Reshaping a minibinder for an amidotransferase-related protein

The starting design is a 92-residue minibinder that lays its first and fourth helices against a mostly helical target, an aspartyl/glutamyl-tRNA amidotransferase subunit B-related protein from Akkermansiaceae. Every structure and binding outcome here is computed, not measured.

Target, possibly one domain of the protein: MNAISDTLVEEMKTAMRAKDTVALNALRALKTALTNASIAKGNLHAELDENETVAVVRKQIKQRVDAAEQYRAANREDLSSKEEAEIKVLSAFLPAEMSEEEVKAVLEQVVAETGASGKKDMGRVMKAMQERTDGRAPGKLLAQLVGARLA

Starting binder: SDDDDDDEAFEEVVELLSELFEDAEDPDEIVDRMYRILRILRRHGRITRREARKAKRAVEKAEEAAKKGDLIEMYRYKLDFIDVVFQALMRR

Here is the predicted structure of the unmutated complex.
């Protein structure tokens, strides 16, 4: 059982006691998305690792960011603020992001350990970086830094 | 008082829902919890007749799915039940 599962239950109880409909809606949506990911992985009780769980959380956030932008463009701040409130609730389930400096430090370790020297090693280094950063580094940043390093 | 009884019922439903939300492994326990929640809500007048009928249909279908061993279908009806209960709880 991972920390996200325990946190989700406690946040749901808090939301119910506070009559916080916005928080409860976000937490329900997250639980449903996590269970659907387990079903897609093989069965209702399939365990998700932390990277899989974070990916679900990020997708839930992205959907709401997109919706908030649409509502804001339509001058519906009432609706966009509800989406933003849900994003805040969901963001509590994300791990702290690594700084660019932290990512660069891990990259140097990976390069040293793999003996990577050029663009042909890109896939191998990217895979190792994804494993080492454990979902705490944006993929765009990883690709940028690995590409620059192996140029 | 009536407020104290409502608070006790509300808290009992919160705890039962949190247990239901955690995806217990035993289908019979899942179905039993759904029936218990519905009984509490009806006893304390916290659910409209229309909501109670929707919730009852959902738990009966979840029970039927559980008997067939169709755990995914049971889970989907459990979600339908939870929707109705949340609407009833959050109305106040």
């Amino acid at each position: 059982m991972n920390a996200i599962s325990d946190t989700l239950v406690e946040e749901m109880k808090t939301a119910m006691r506070a009559k916080d409909t916005v928080a409860l809606n976000a937490l329900r949506a997250l639980k449903t998305a996590l269970t659907n990911a387990s079903i897609a992985k093989g069965n209702l009780h399939a365990e998700l690792d932390e990277n899989e769980t974070v990916a679900v959380v990020r997708k839930q956030i992205k959907q709401r960011v997109d919706a908030a932008e649409q509502y804001r463009a339509a001058n519906r701040e009432d609706l966009s603020s509800k989406e933003e409130a849900e994003i805040k609730v969901l963001s509590a389930f994300l791990p702290a992001e690594m700084s660019e400096e932290e990512v660069k430090a891990v990259l140097e370790q990976v390069v040293a350990e793999t003996g990577a020297s050029g663009k042909k090693d890109m896939g191998r280094v990217m895979k190792a970086m994804q494993e080492r950063t454990d979902g705490r580094a944006p993929g765009k940043l990883l690709a940028q830094l690995v590409g620059a390093r192996l140029a | 008082s009536d407020d104290d009884d409502d608070d006790e019922a509300f808290e009992e439903v919160v705890e039962l829902l949190s247990e239901l939300f955690e995806d217990a492994e035993d289908p019979d326990e899942i179905v039993d919890r759904m029936y218990r929640i519905l009984r509490i809500l009806r006893r304390h007048g916290r659910i409209t007749r229309r909501e109670a009928r929707k919730a009852k249909r959902a738990v009966e279908k979840a029970e039927e799915a559980a008997k067939k061993g169709d755990l995914i279908e049971m889970y989907r009806y459990k979600l339908d039940f939870i929707d109705v209960v949340f609407q009833a709880l959050m109305r106040r």

Helix 1 runs along the target's K13, M16 and R17, while helix 4 reaches from target L44 and I39 past R28 to K19. Each trial mutates the best binder so far, called the reference.

Binder L17, in helix 1, rests against target M16. Were the binder to carry L17F, how would it fare?

Prediction: likely worse than the reference. F17 still touches M16, but a salt bridge to target K31 and a backbone hydrogen bond to K19 disappear. The larger ring may nudge the binder out of position.

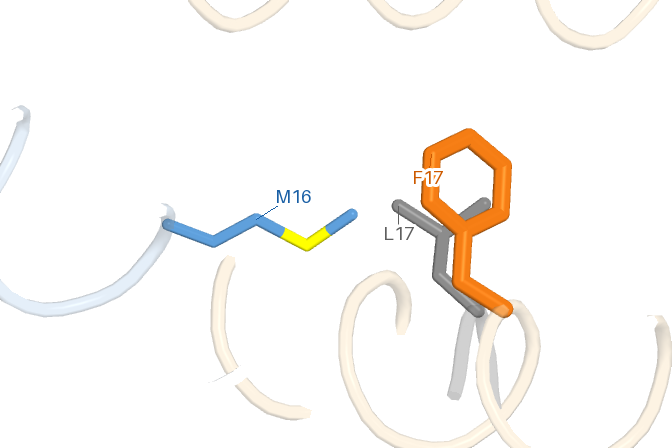
L17F beside target M16, with the old side chain gray, the new one orange and target residues blue. Each close-up shows one of several predicted models, with close polar atoms joined by dashes; the text follows the consensus of the predictions, so the two can differ.

Nearby, binder E15 forms salt bridges with target K13 and R17. Is E15K deleterious to binding?

Prediction: yes, deleterious. K15 finds no lasting partner, probably because it brings a positive charge to an already positive patch.

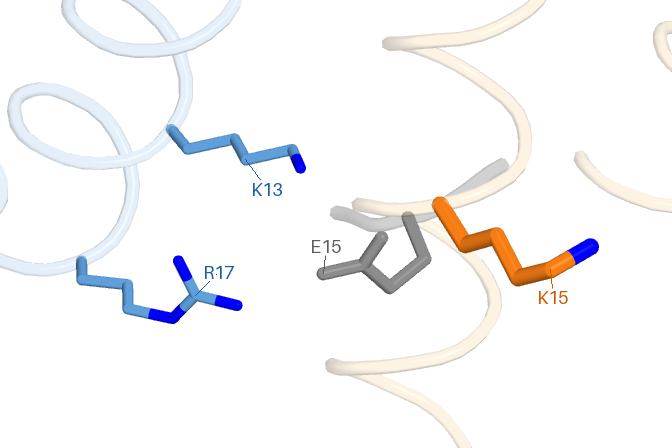
E15K with target K13 and R17.

Binder F21 packs against target M12, R28 and K31, loop residues E22 and A24 touch V9 and graze H45 respectively, and D83 pairs with R28. Would F21A, E22I, A24Y and D83W together make a stronger or weaker binder?

Prediction: much weaker. The binder has no reliable placement on the target. Losing both a large packing group and a salt bridge may contribute, but no single mutation can be blamed.

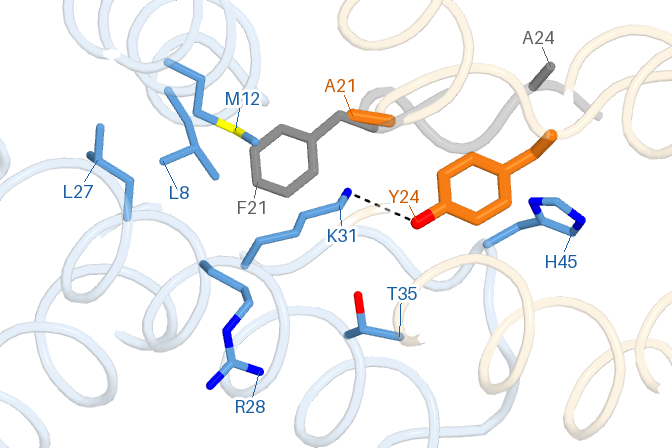
F21A and A24Y near target M12, R28, K31 and H45.

What is the binding outcome of F21M alone, replacing the ring that lies against target M12, R28 and K31?

Prediction: no meaningful shift. M21 keeps the M12 contact and makes a backbone hydrogen bond with K31, so the ring appears dispensable. The reference retains F21.

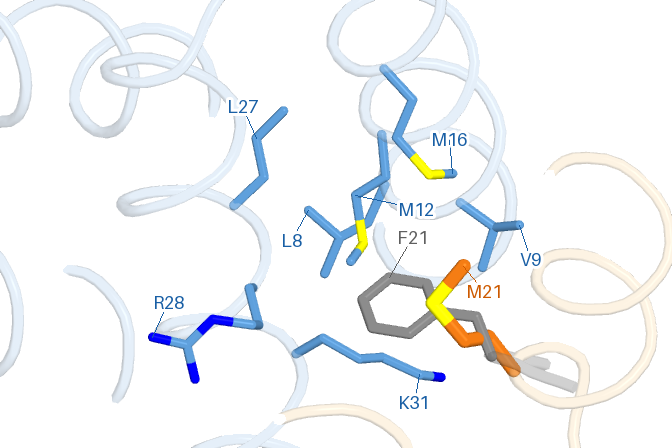
F21M near target M12, R28 and K31.

Consider S18A, at a helix 1 serine that leans on target K13. Does it raise, lower or preserve binding?

Prediction: it raises it, and S18A joins the reference. A18 touches the same lysine, so the contacts offer no explanation. Alanine may stabilize the helix or suit the nonpolar stem of K13 better.

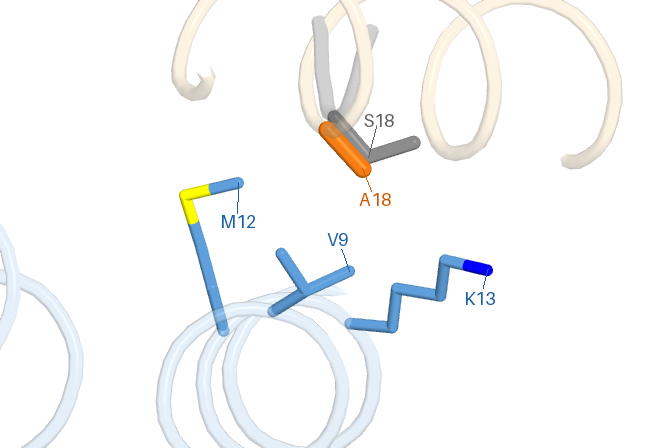
S18A with target V9, M12 and K13.

Binder L17 still sits on target M16. If the reference, now carrying A18, acquires L17F, which way would binding move?

Prediction: sharply downward, most likely. F17 keeps M16, but binder L89 and M90 lose their hold on target K19, and M90 also leaves D20. Again, the extra bulk seems to disturb the end of helix 4.

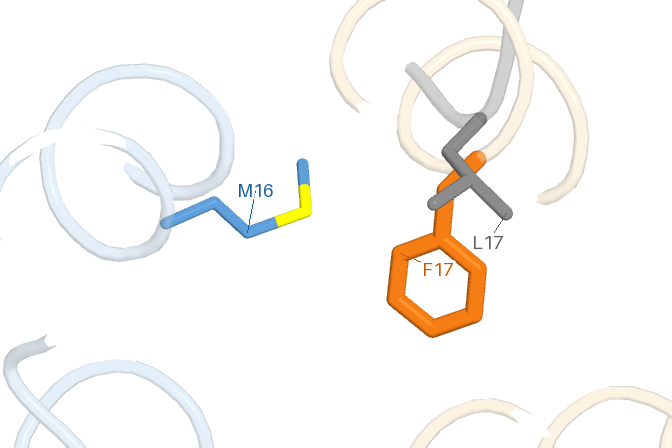
L17F with target M16.

Binder F10 touches target R17 and K19, F21 covers M12, R28 and K31, D23 pairs with K31, and Y75 meets T35 and L44. How would a binder with F10R, F21V, D23N and Y75P fare?

Prediction: likely worse than the reference. R10 hydrogen-bonds to the target's M16 backbone but sits near the like-charged K19. V21 loses R28, N23 loses the salt bridge, and P75 trades T35 for I39. Proline may also strain helix 4, though these effects cannot be separated.

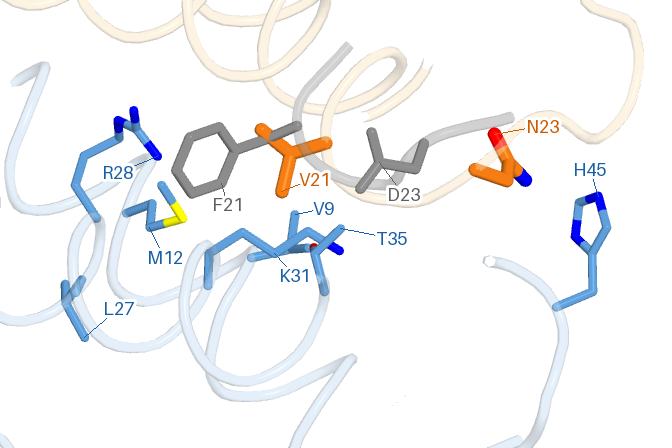
F21V and D23N near target M12, R28 and K31.

Besides the binder's F10 on target R17 and K19 and F21 on M12, R28 and K31, E25 brushes H45 and I72 meets I39. Is the combination F10V, F21I, E25A and I72F deleterious?

Prediction: yes. V10 and A25 make no steady contact, I21 loses R28, and F72 stays on I39. Binder D23 also loses its salt bridge to K31. These losses plausibly add up.

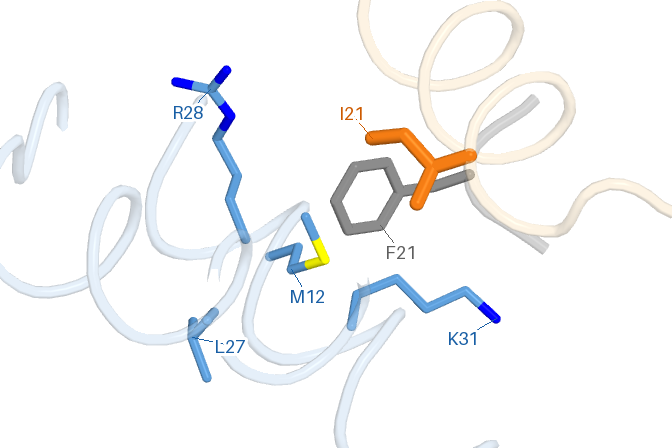
F21I with target M12, L27, R28 and K31.

Binder F10 and E11 both contact target R17, E22 touches V9, and L89 makes a backbone hydrogen bond with K19. Would F10I, E11G, E22R and L89F give a stronger or weaker binder?

Prediction: neither; it is comparable, and the reference stands. I10 and G11 lose their contacts, while R22 gains a salt bridge to target D6, despite nearing K13, and F89 reaches M16. Gains and losses may cancel.

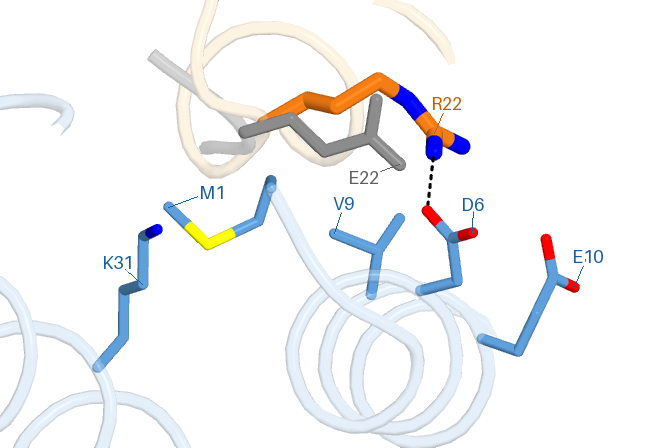
E22R near target D6, V9 and E10.

Binder V14 packs against target K13 and M16, and F86 against M16, L24 and R28, while E22 touches V9 and L89 bonds to K19. What is the outcome of V14S, E22Q, F86A and L89E?

Prediction: a large reduction, with no dependable bound arrangement. Stripping hydrophobic side chains from around target M16 is a plausible cause, though the mutations are tested only together.

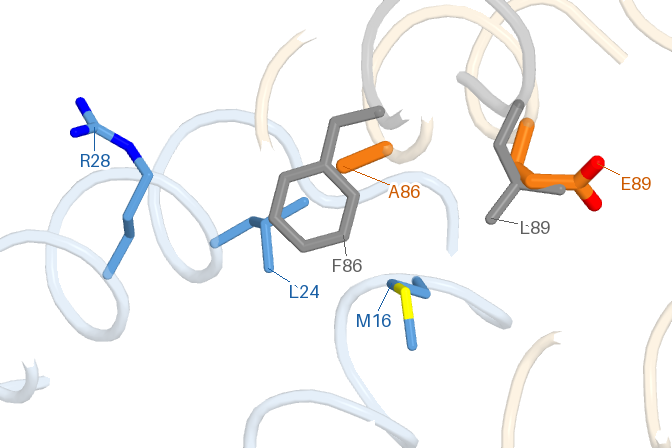
F86A and L89E with target M16, L24 and R28.

Consider F10L alone, removing the binder's ring beside target R17 and K19. Does it raise, lower or preserve binding?

Prediction: it preserves it. L10 has no steady target contact, suggesting that the ring contributes little. F10 stays in the reference.

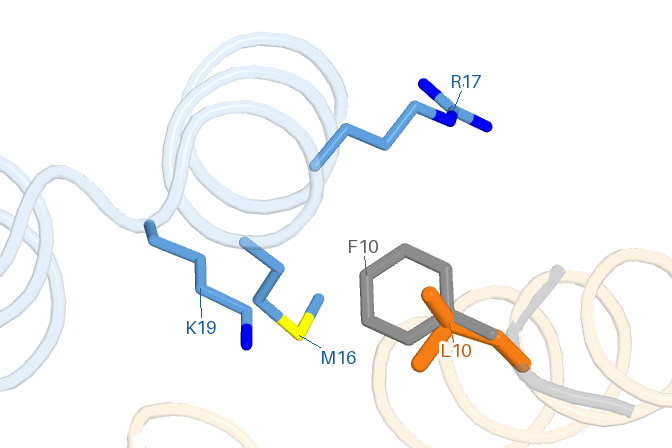
F10L with target M16, R17 and K19.

Near the end of helix 4, binder M90 nestles among target K19, D20, T21 and L24. If the reference acquires M90Q, which way would binding move?

Prediction: steeply downward, most likely. Q90 keeps only T21, and binder F10 and L89 both lose K19. Glutamine is similar in length, so its polar amide is probably the poor fit for this niche.

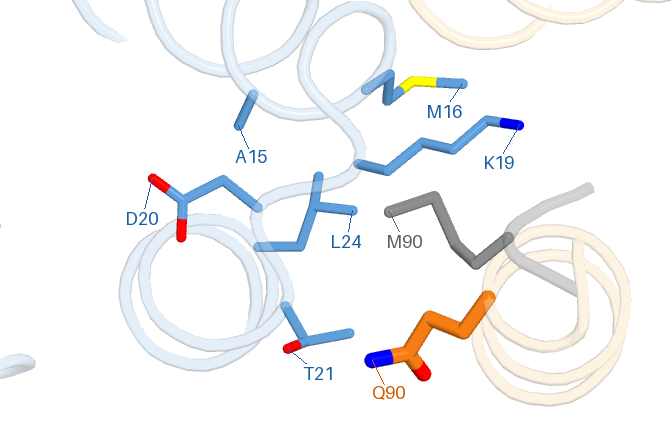
M90Q with target K19, D20, T21 and L24.

Earlier in that helix, binder I72 lies against target I39. Were the binder to carry I72M, how would it fare?

Prediction: likely on par with the reference, which keeps I72. M72 touches both I39 and L44, so either hydrophobic side chain seems adequate.

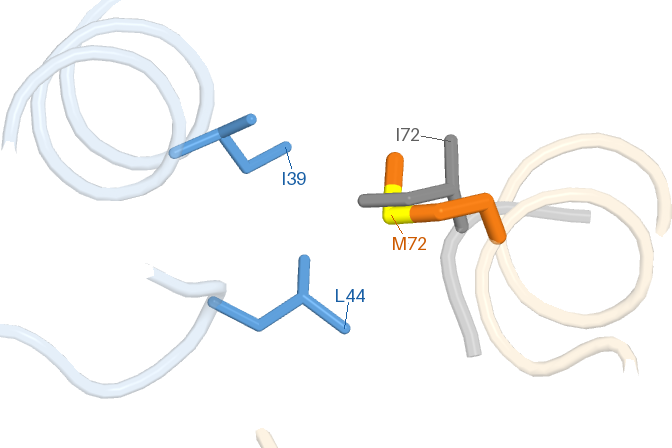
I72M with target I39 and L44.

A turn further along, binder Y75 packs against target T35 and L44. Is Y75E deleterious?

Prediction: no, it is neutral, and Y75 stays. E75 touches the same residues, perhaps through its carbon stem, so an aromatic ring looks unnecessary.

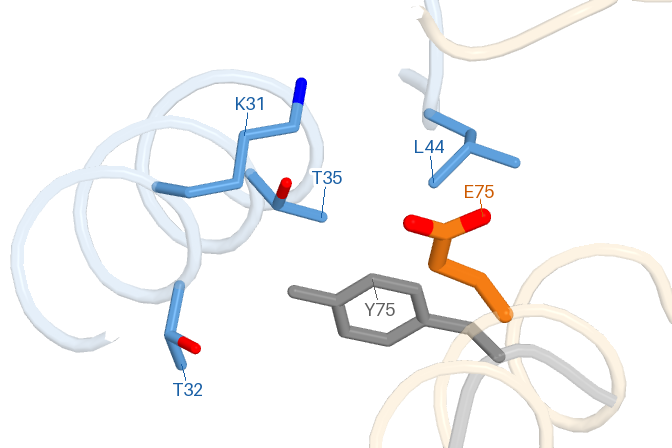
Y75E near target T35 and L44.

Binder F21 still lies against target M12, R28 and K31. If F21E were made, would the binder be stronger or weaker?

Prediction: stronger, and F21E enters the reference. E21 keeps M12 and makes a backbone hydrogen bond with K31. Methionine does both without benefit, so the gain may come from placing negative charge near R28 and K31, although E21 shows no salt bridge at this stage.

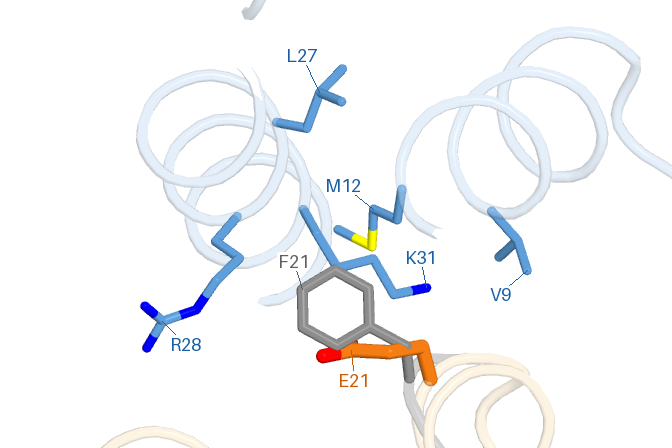
F21E near target M12, R28 and K31.

Binder D5 and R92 have no steady target contact, L71 grazes target L44, and F86 packs against M16, L24 and R28. What is the outcome of D5E, L71E, F86L and R92Q?

Prediction: an improvement, and all four are kept. L86 holds the same partners, E71 skims L44 and H45, Q92 brushes K19, and E5 stays clear. Binder E21 now forms a salt bridge with target R28. The smaller leucine may make room for that pairing, but credit belongs to the group.

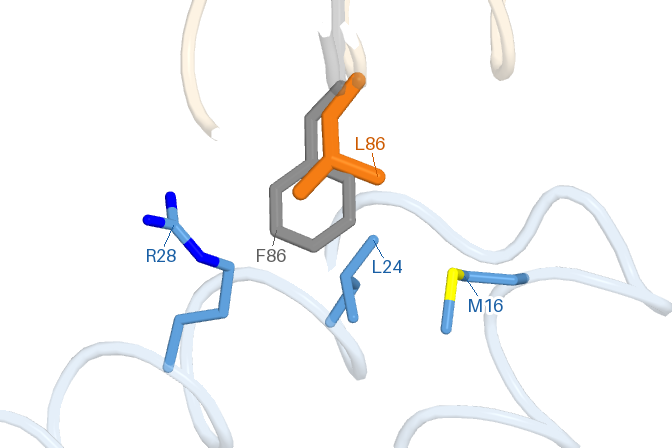
F86L with target M16, L24 and R28.

The best design overall carries D5E, S18A, F21E, L71E, F86L and R92Q. It is predicted to bind far better than the start, with a confidently modelled interface.

Final binder: SDDDEDDEAFEEVVELLAELEEDAEDPDEIVDRMYRILRILRRHGRITRREARKAKRAVEKAEEAAKKGDEIEMYRYKLDFIDVVLQALMRQ

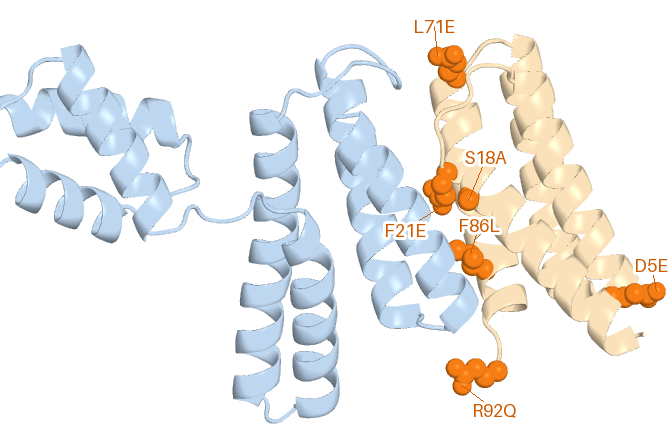
The final complex, with the target pale blue, the binder pale orange and side chains that differ from the start as orange spheres.

For this target, the predictions favor hydrophobic cover over M16 and L24, supplied by binder V14, L17, L86 and M90. The clearest preferences are leucine over phenylalanine at 17, methionine over glutamine at 90, and alanine over serine at 18. Around that core, they favor acids facing the target's positive residues: E15 toward K13 and R17, and E21 toward R28. Binder E11, D23 and D83 make further salt bridges but are never tested alone.

Binder positions 10, 72 and 75 appear more forgiving. The predictions argue against extra bulk at 17, positive charge at 15, a polar amide at 90, and, less certainly, shrinking positions 14 and 86 together.